The target is an ASCH domain-containing protein from Bacillota.

Target sequence: MFALNFQSSHHEELLQSRIKNCTVRLGDLREVYAENSLVWITFGKKLSPRKKMYQAIIDKIHIKKFSQLTAEDLVHQNPTITTTEELIKFFETLYAKSISPNDIVSVIYFSEVLGE

Starting antibody Fv, with heavy (HC) and light (LC) chains each numbered sequentially: VH: EVQLVESGGGLVQPGGSLRLSCAASGFTIKYGFIHWVRKAPGKGLEWVARIDTYDGETRYADSVKGRFTISADTSKNTAYLQMNSLRAEDTAVYYCSRWLNTRGQIGWYWGQGTLVTVSS VL: DIQMTQSPSSLSASVGDRVTITCRASQDIDNFLAWYQEKPGKAPKLLIYSAIVLQSGVPSRFSGSRSGTDFTLTISSLQPEDFATYYCQQYLGYRLTFGQGTKVEIK

Backbone model:
Amino acid sequence: MFALNFQSSHHEELLQSRIKNCTVRLGDLREVYAENSLVWITFGKKLSPRKKMYQAIIDKIHIKKFSQLTAEDLVHQNPTITTTEELIKFFETLYAKSISPNDIVSVIYFSEVLGE
Amino acid sequence: EVQLVESGGGLVQPGGSLRLSCAASGFTIKYGFIHWVRKAPGKGLEWVARIDTYDGETRYADSVKGRFTISADTSKNTAYLQMNSLRAEDTAVYYCSRWLNTRGQIGWYWGQGTLVTVSS
Amino acid sequence: DIQMTQSPSSLSASVGDRVTITCRASQDIDNFLAWYQEKPGKAPKLLIYSAIVLQSGVPSRFSGSRSGTDFTLTISSLQPEDFATYYCQQYLGYRLTFGQGTKVEIK
Repeated sequence: MFALNFQSSHHEELLQSRIKNCTVRLGDLREVYAENSLVWITFGKKLSPRKKMYQAIIDKIHIKKFSQLTAEDLVHQNPTITTTEELIKFFETLYAKSISPNDIVSVIYFSEVLGE
Repeated sequence: EVQLVESGGGLVQPGGSLRLSCAASGFTIKYGFIHWVRKAPGKGLEWVARIDTYDGETRYADSVKGRFTISADTSKNTAYLQMNSLRAEDTAVYYCSRWLNTRGQIGWYWGQGTLVTVSS
Repeated sequence: DIQMTQSPSSLSASVGDRVTITCRASQDIDNFLAWYQEKPGKAPKLLIYSAIVLQSGVPSRFSGSRSGTDFTLTISSLQPEDFATYYCQQYLGYRLTFGQGTKVEIK
């Protein structure tokens, strides 16, 4: 079972509350993640042990340019981020490199797996 | 079908105690936050308490701190609100609520509420 | 504490009217805002979450928008079943706060 790992403390709170149901990742990740597959939602800083938070199912994967992200994509990804420009700045810090609006992202929607 | 069902409300004298239950069905409360919110007659909605069912962390409104205790029993899929030292101003309909993020069910979910009347 | 100031407190409208209800937050709450419909004897019904996202099963005549700390619920063409009380909820952090409500009445 693959994992969607998150490193930011504000993302941890949004995942704990289940409010965050979308992640935007740089590149085309369709060979790593598949629609209708199970993943662990995990939290951990780089080079640290990862905490399993909950199991999720991948509902949809959309491949878009940053410029094609919708307002709904942004609020589902992070209600704190209101514009594509804010998300690009966040990614530039996260990846320590320049990001273009034409760069490709994977928009991954996920839901908590109910009950056992 | 996702449901939250409150119970345990009733008439109680000032200084008395009640325990409210919030039974969940269609999802597990093993992880996540459960809130209690109340609506007093002729007044707006007021947040009361939150529990993180994963680690047991609790938060309370100032108006109830020290008197109310929120808890959860994940084996019964039920959250609780123990209300002690009840006052007339605690009279309200009490709701439990939770944010869900499941396939087909996203957003804030509420129970039907249970009425607590504190009166002599 | 984050205060939500909702306006108007009540309004009268006819079927087919466009209705606009506003909530203002006392500080920045990003998009952590929900809109509810309340009818007598019923639990609150979620209409909009994350300021702009329509809840599943809610008619498309409902919409939400944000400008800074001002949030708007719009009903594009009021229907008979829309006469109710509406209120907003902010959910930034653990403490929830609610607007005072807007009663939408016939005529």

All structures and binding effects here are computed predictions rather than experimental measurements.

## Design 1

How do HC F33R, HC W99E and LC F32I affect the starting design?

Prediction: They are computed to be unfavorable. Originally, HC Phe33 rests against target Gln16 and Ser17, HC Trp99 against target Arg18 and Ile19, and LC Phe32 against target Leu14, Ile19 and Pro79. The variant cannot be placed confidently, but losing these aromatic rings plausibly weakens the packing.

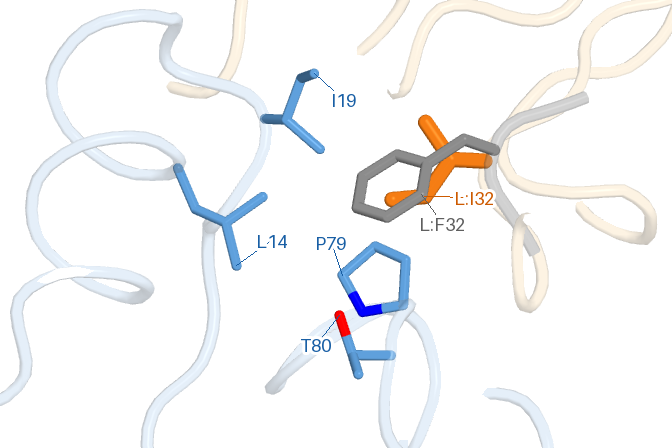
LC F32I overlaid on the earlier pose near target Leu14, Ile19 and Pro79, with the old side chain gray, the new orange and the target blue. These views use one predicted model apiece and draw its polar contacts as dashes; the text follows the consensus of the predictions, so the two can differ.

## Design 2

What about HC N101Y with LC S50I?

Prediction: The pair is predicted to impair binding. HC Asn101 hydrogen-bonds to the backbone of target Phe110 and Glu112, while LC Ser50 touches target Val75. Larger side chains may crowd these sites, though no reliable pose emerges.

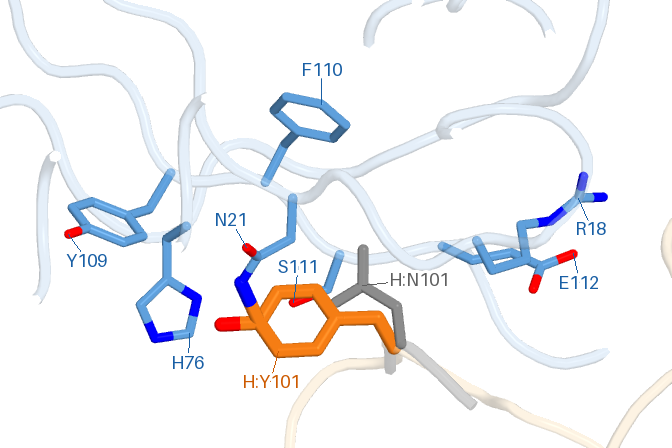
HC N101Y near target Arg18, Asn21, Phe110 and Glu112.

## Design 3

What follows from HC F33Y and HC R50L?

Prediction: This combination is predicted to be damaging. Tyrosine adds a hydroxyl to the ring facing target Gln16 and Ser17, and HC Arg50 has no stable target contact to lose. The new pose is uncertain, and the old contacts do not explain the result.

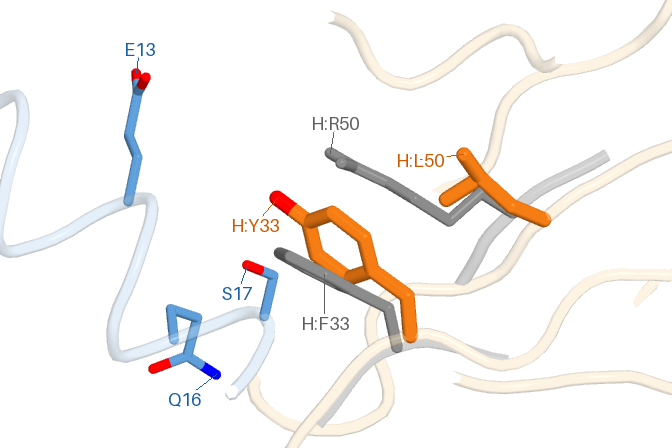
HC F33Y and R50L with target Glu13, Gln16 and Ser17.

## Design 4

How does HC W99D fare with HC N101L?

Prediction: Binding is predicted to be impaired. HC Trp99 and Asn101 hydrogen-bond to the backbone of target Arg18 and Phe110, respectively. Neither new side chain can donate such a bond, a possible cause, although the variant's placement is unresolved.

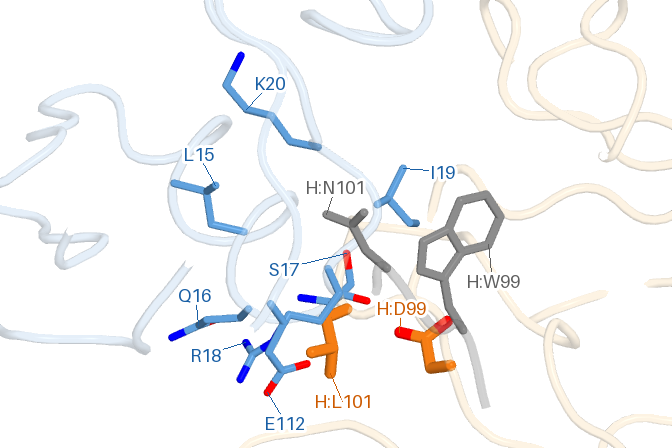
HC N101L and W99D overlaid on the earlier pose near target Arg18, Ile19 and Glu112.

## Design 5

What if HC N101Y accompanies HC R103D?

Prediction: The result is computed to be unfavorable, with no dependable pose. HC Arg103 forms a salt bridge with target Asp59 and a hydrogen bond with target Asn36. Aspartate would likely repel Asp59, and the bulky HC Tyr101 may also interfere.

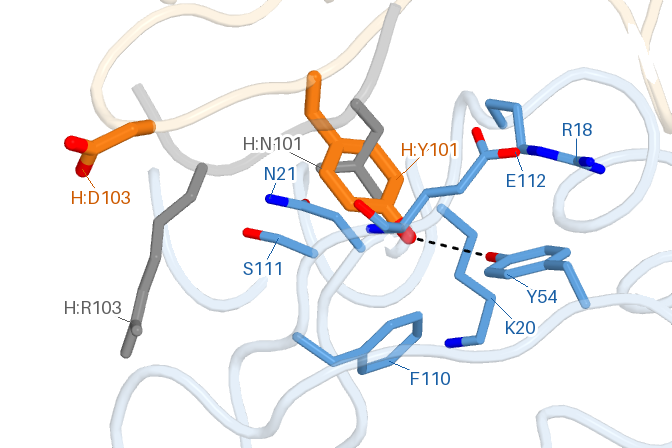
HC N101Y and R103D with target Arg18, Asn21, Phe110 and Glu112.

## Design 6

What do HC T28S and LC I52Y do?

Prediction: Together they are predicted to impair binding. HC Thr28 only grazes target Gly115, whereas LC Ile52 sits against Ala71 and Val75 on a target helix. Tyrosine may be too large for that nonpolar patch, but its position is uncertain.

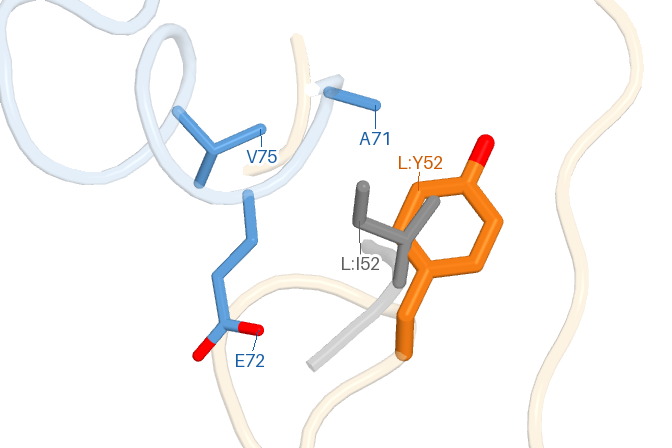
LC I52Y beside target Ala71, Glu72 and Val75.

## Design 7

How does HC T102Y combine with LC F32I?

Prediction: The two are predicted to be damaging, and no trustworthy pose results. HC Thr102 contacts target Leu114, where a ring may fit poorly. Isoleucine may also cover target Leu14, Ile19 and Pro79 less fully than LC Phe32 does.

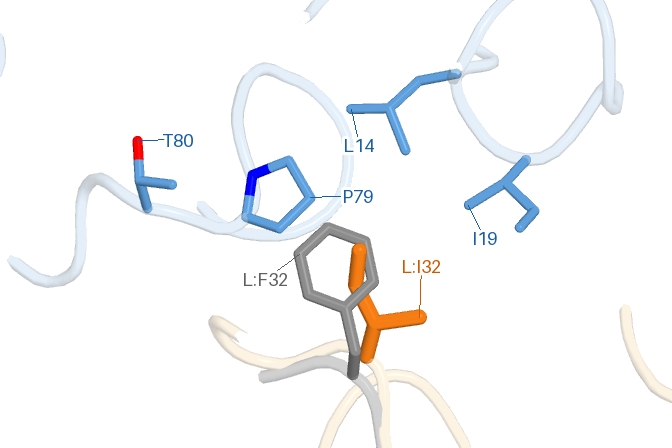
LC F32I near target Leu14, Ile19, Pro79 and Thr80.

## Design 8

What happens with HC F33Y and HC D52N?

Prediction: This pair is predicted to be advantageous, and both mutations carry forward. HC Tyr33 still meets target Ser17 but no longer packs against Gln16. HC Asn52 brushes target Gln16, where aspartate had no stable contact. These small shifts hardly explain the gain. Since HC F33Y also appears in Design 3, its partner mutation seems to matter.

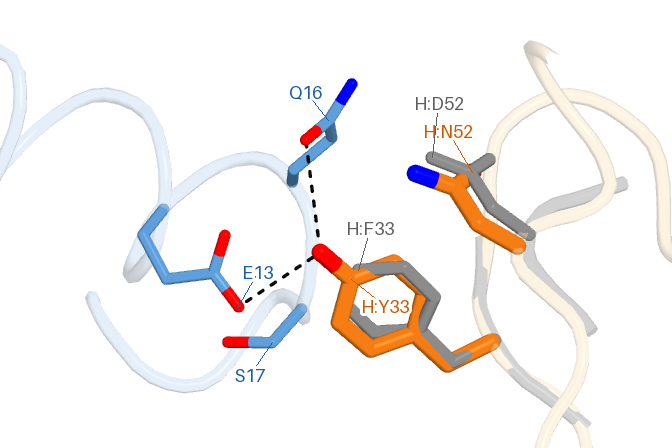
HC F33Y and D52N near target Glu13, Gln16 and Ser17.

## Design 9

How do HC R103Y, HC I106F and LC N31K compare with the best design so far?

Prediction: They are predicted to impair binding severely. Tyrosine cannot keep the salt bridge from HC Arg103 to target Asp59. LC Asn31 hydrogen-bonds to the backbone of target Pro79, and HC Ile106 only skims target Asn21. Without a reliable pose, the lost charge pair is just one candidate cause.

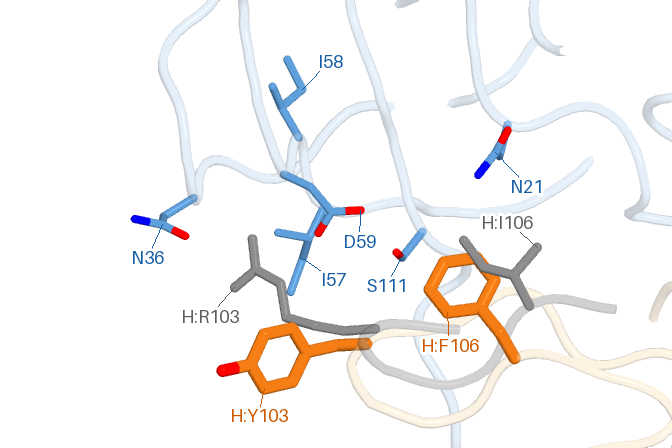
HC R103Y and I106F with target Asn21, Asn36, Ile57 and Asp59.

## Design 10

What is the effect of HC Y33H with HC R103D?

Prediction: It is computed to be strongly unfavorable, and the pose is undetermined. Histidine offers target Ser17 a smaller ring, while aspartate again replaces an attraction to target Asp59 with probable repulsion.

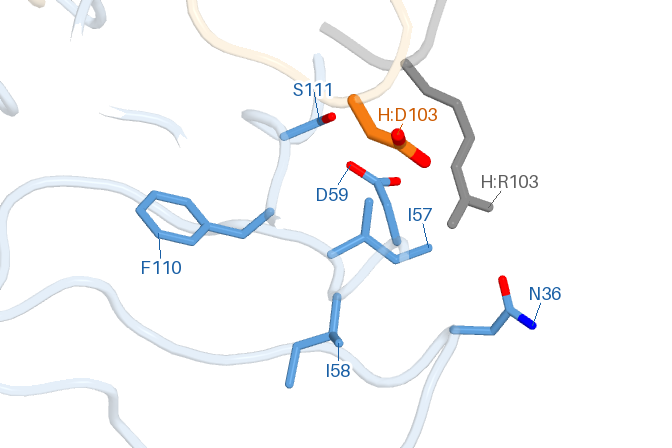
HC R103D overlaid on the earlier pose near target Asn36, Ile57 and Asp59.

## Design 11

Where do HC N101S and LC N31H lead?

Prediction: They are predicted to improve binding, and both are adopted. HC Ser101 keeps the backbone bond to target Glu112 and packing on Arg18, but loses target Asn21 and the Phe110 bond. LC His31 gives up one hydrogen bond to target Pro79, retains the backbone-to-backbone one, and extends its packing from target Val75 and Pro79 to Thr82. That wider coverage may outweigh the losses.

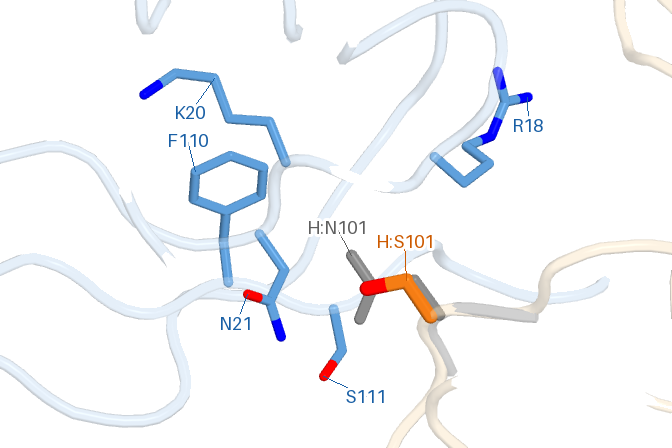
HC N101S near target Arg18, Asn21 and Phe110.

## Design 12

What comes of HC S101Q, LC Y49H and LC I52D?

Prediction: The set is predicted to be very damaging and cannot be positioned with confidence. Glutamine may crowd the site of HC Ser101, between target Arg18 and Glu112. Histidine shrinks the LC ring against target His76, and LC Asp52 would put a charge against nonpolar target Ala71 and Val75.

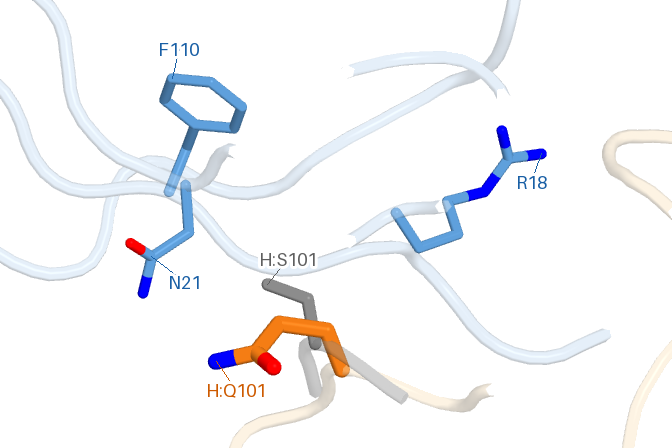
HC S101Q beside target Arg18, Asn21 and Phe110.

## Design 13

How about HC R103Y with LC Y91T?

Prediction: Binding is predicted to be greatly impaired. In the best design so far, HC Arg103 bonds to target Asn36, Asp59 and the Ile58 backbone, while LC Tyr91 covers target Ile19. Losing either the charge or the ring could be responsible, since the new pose is unclear.

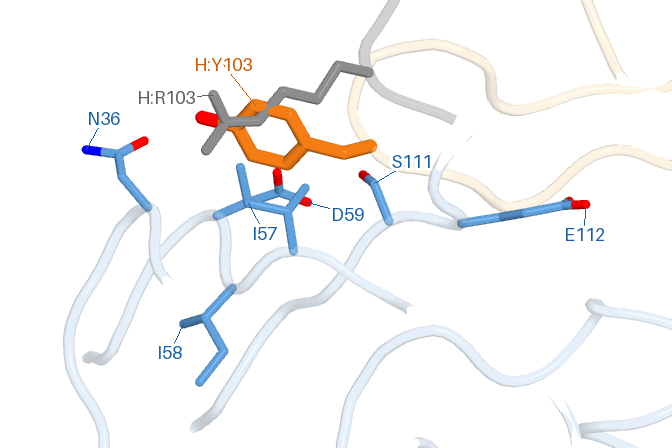
HC R103Y overlaid on the earlier pose near target Asn36, Ile58 and Asp59.

## Design 14

What do HC S101N, HC T102L and HC I106F change?

Prediction: They are computed to be highly favorable, and all carry forward. HC Asn101 restores the bond to the target Phe110 backbone. HC Leu102 keeps contact with target Glu112 but leaves Leu114. Where isoleucine only grazed target Asn21, HC Phe106 packs against target Ile19, Asn21 and His76, and LC Tyr49 gains a hydrogen bond to that histidine.

Meanwhile, HC Arg98 loses its salt bridge to target Glu112. HC Arg103 loses its bond to target Ile58 and packing on Asp59, but keeps its salt bridge. The added aromatic packing plausibly helps, though it is never tested alone, and the same mutation does not rescue Design 9.

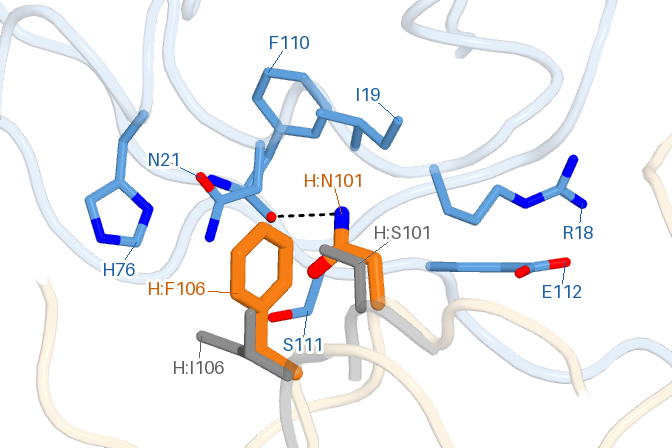
HC S101N and I106F with target Arg18, Ile19, Asn21, His76 and Phe110.

## Design 15

What results from HC L102T and LC R95S?

Prediction: The pair is predicted to be tolerated, with essentially no change, and is not adopted. HC Thr102 only brushes target Ser111 and Glu112, and LC position 95 has no stable target contact either way. This suggests that HC Leu102 is not essential to the preceding gain.

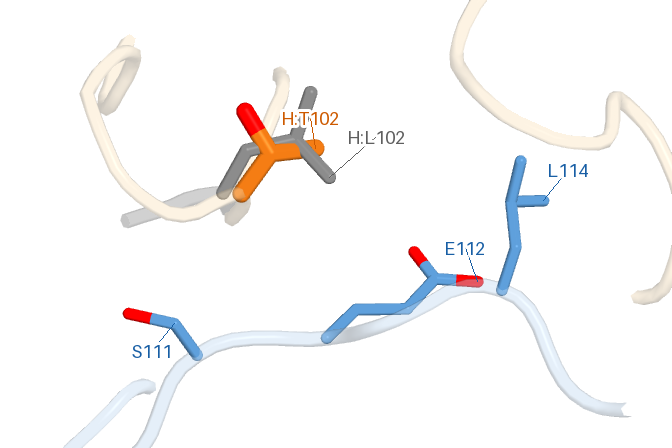
HC L102T near target Ser111, Glu112 and Leu114.

## What the predictions favor

Design 14 is the best overall, with a confidently modelled interface and far better predicted binding than the start. It carries HC F33Y, D52N, T102L and I106F, plus LC N31H.

Final sequence: VH: EVQLVESGGGLVQPGGSLRLSCAASGFTIKYGYIHWVRKAPGKGLEWVARINTYDGETRYADSVKGRFTISADTSKNTAYLQMNSLRAEDTAVYYCSRWLNLRGQFGWYWGQGTLVTVSS VL: DIQMTQSPSSLSASVGDRVTITCRASQDIDHFLAWYQEKPGKAPKLLIYSAIVLQSGVPSRFSGSRSGTDFTLTISSLQPEDFATYYCQQYLGYRLTFGQGTKVEIK

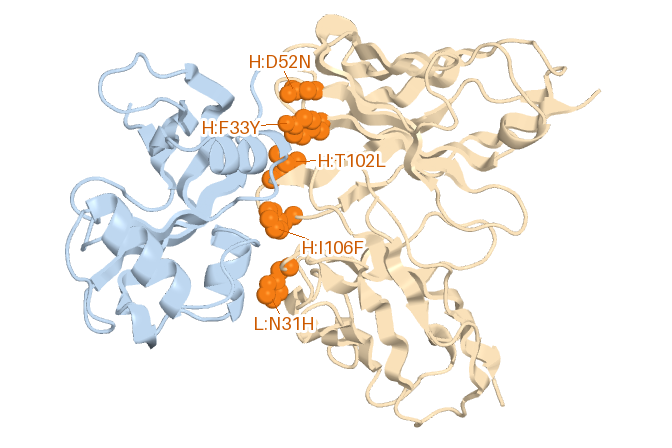
The final complex, with the target pale blue, the binder pale orange and side chains that differ from the start as orange spheres.

Because mutations are always combined, individual preferences are inferences. The predictions favor aromatic side chains around target Ile19, supplied by HC Trp99, HC Phe106, LC Phe32 and LC Tyr91. They also favor a positive HC Arg103 facing target Asp59, and a small polar residue, asparagine or serine, at HC 101, whose backbone pairs with target Glu112.

Polar HC Tyr33 and Asn52 both hydrogen-bond to target Gln16 in the final model. Along the target's Ala71 to Thr82 stretch, the predictions favor compact, nonpolar LC Ile52 at Val75, LC Tyr49 at His76 and LC His31 at Pro79. HC 102 accepts leucine or threonine.

The changes to avoid, on these predictions, are removing the rings around target Ile19, replacing HC Arg103 with aspartate or tyrosine, enlarging HC 101 beyond asparagine, and putting bulk or negative charge at LC 52.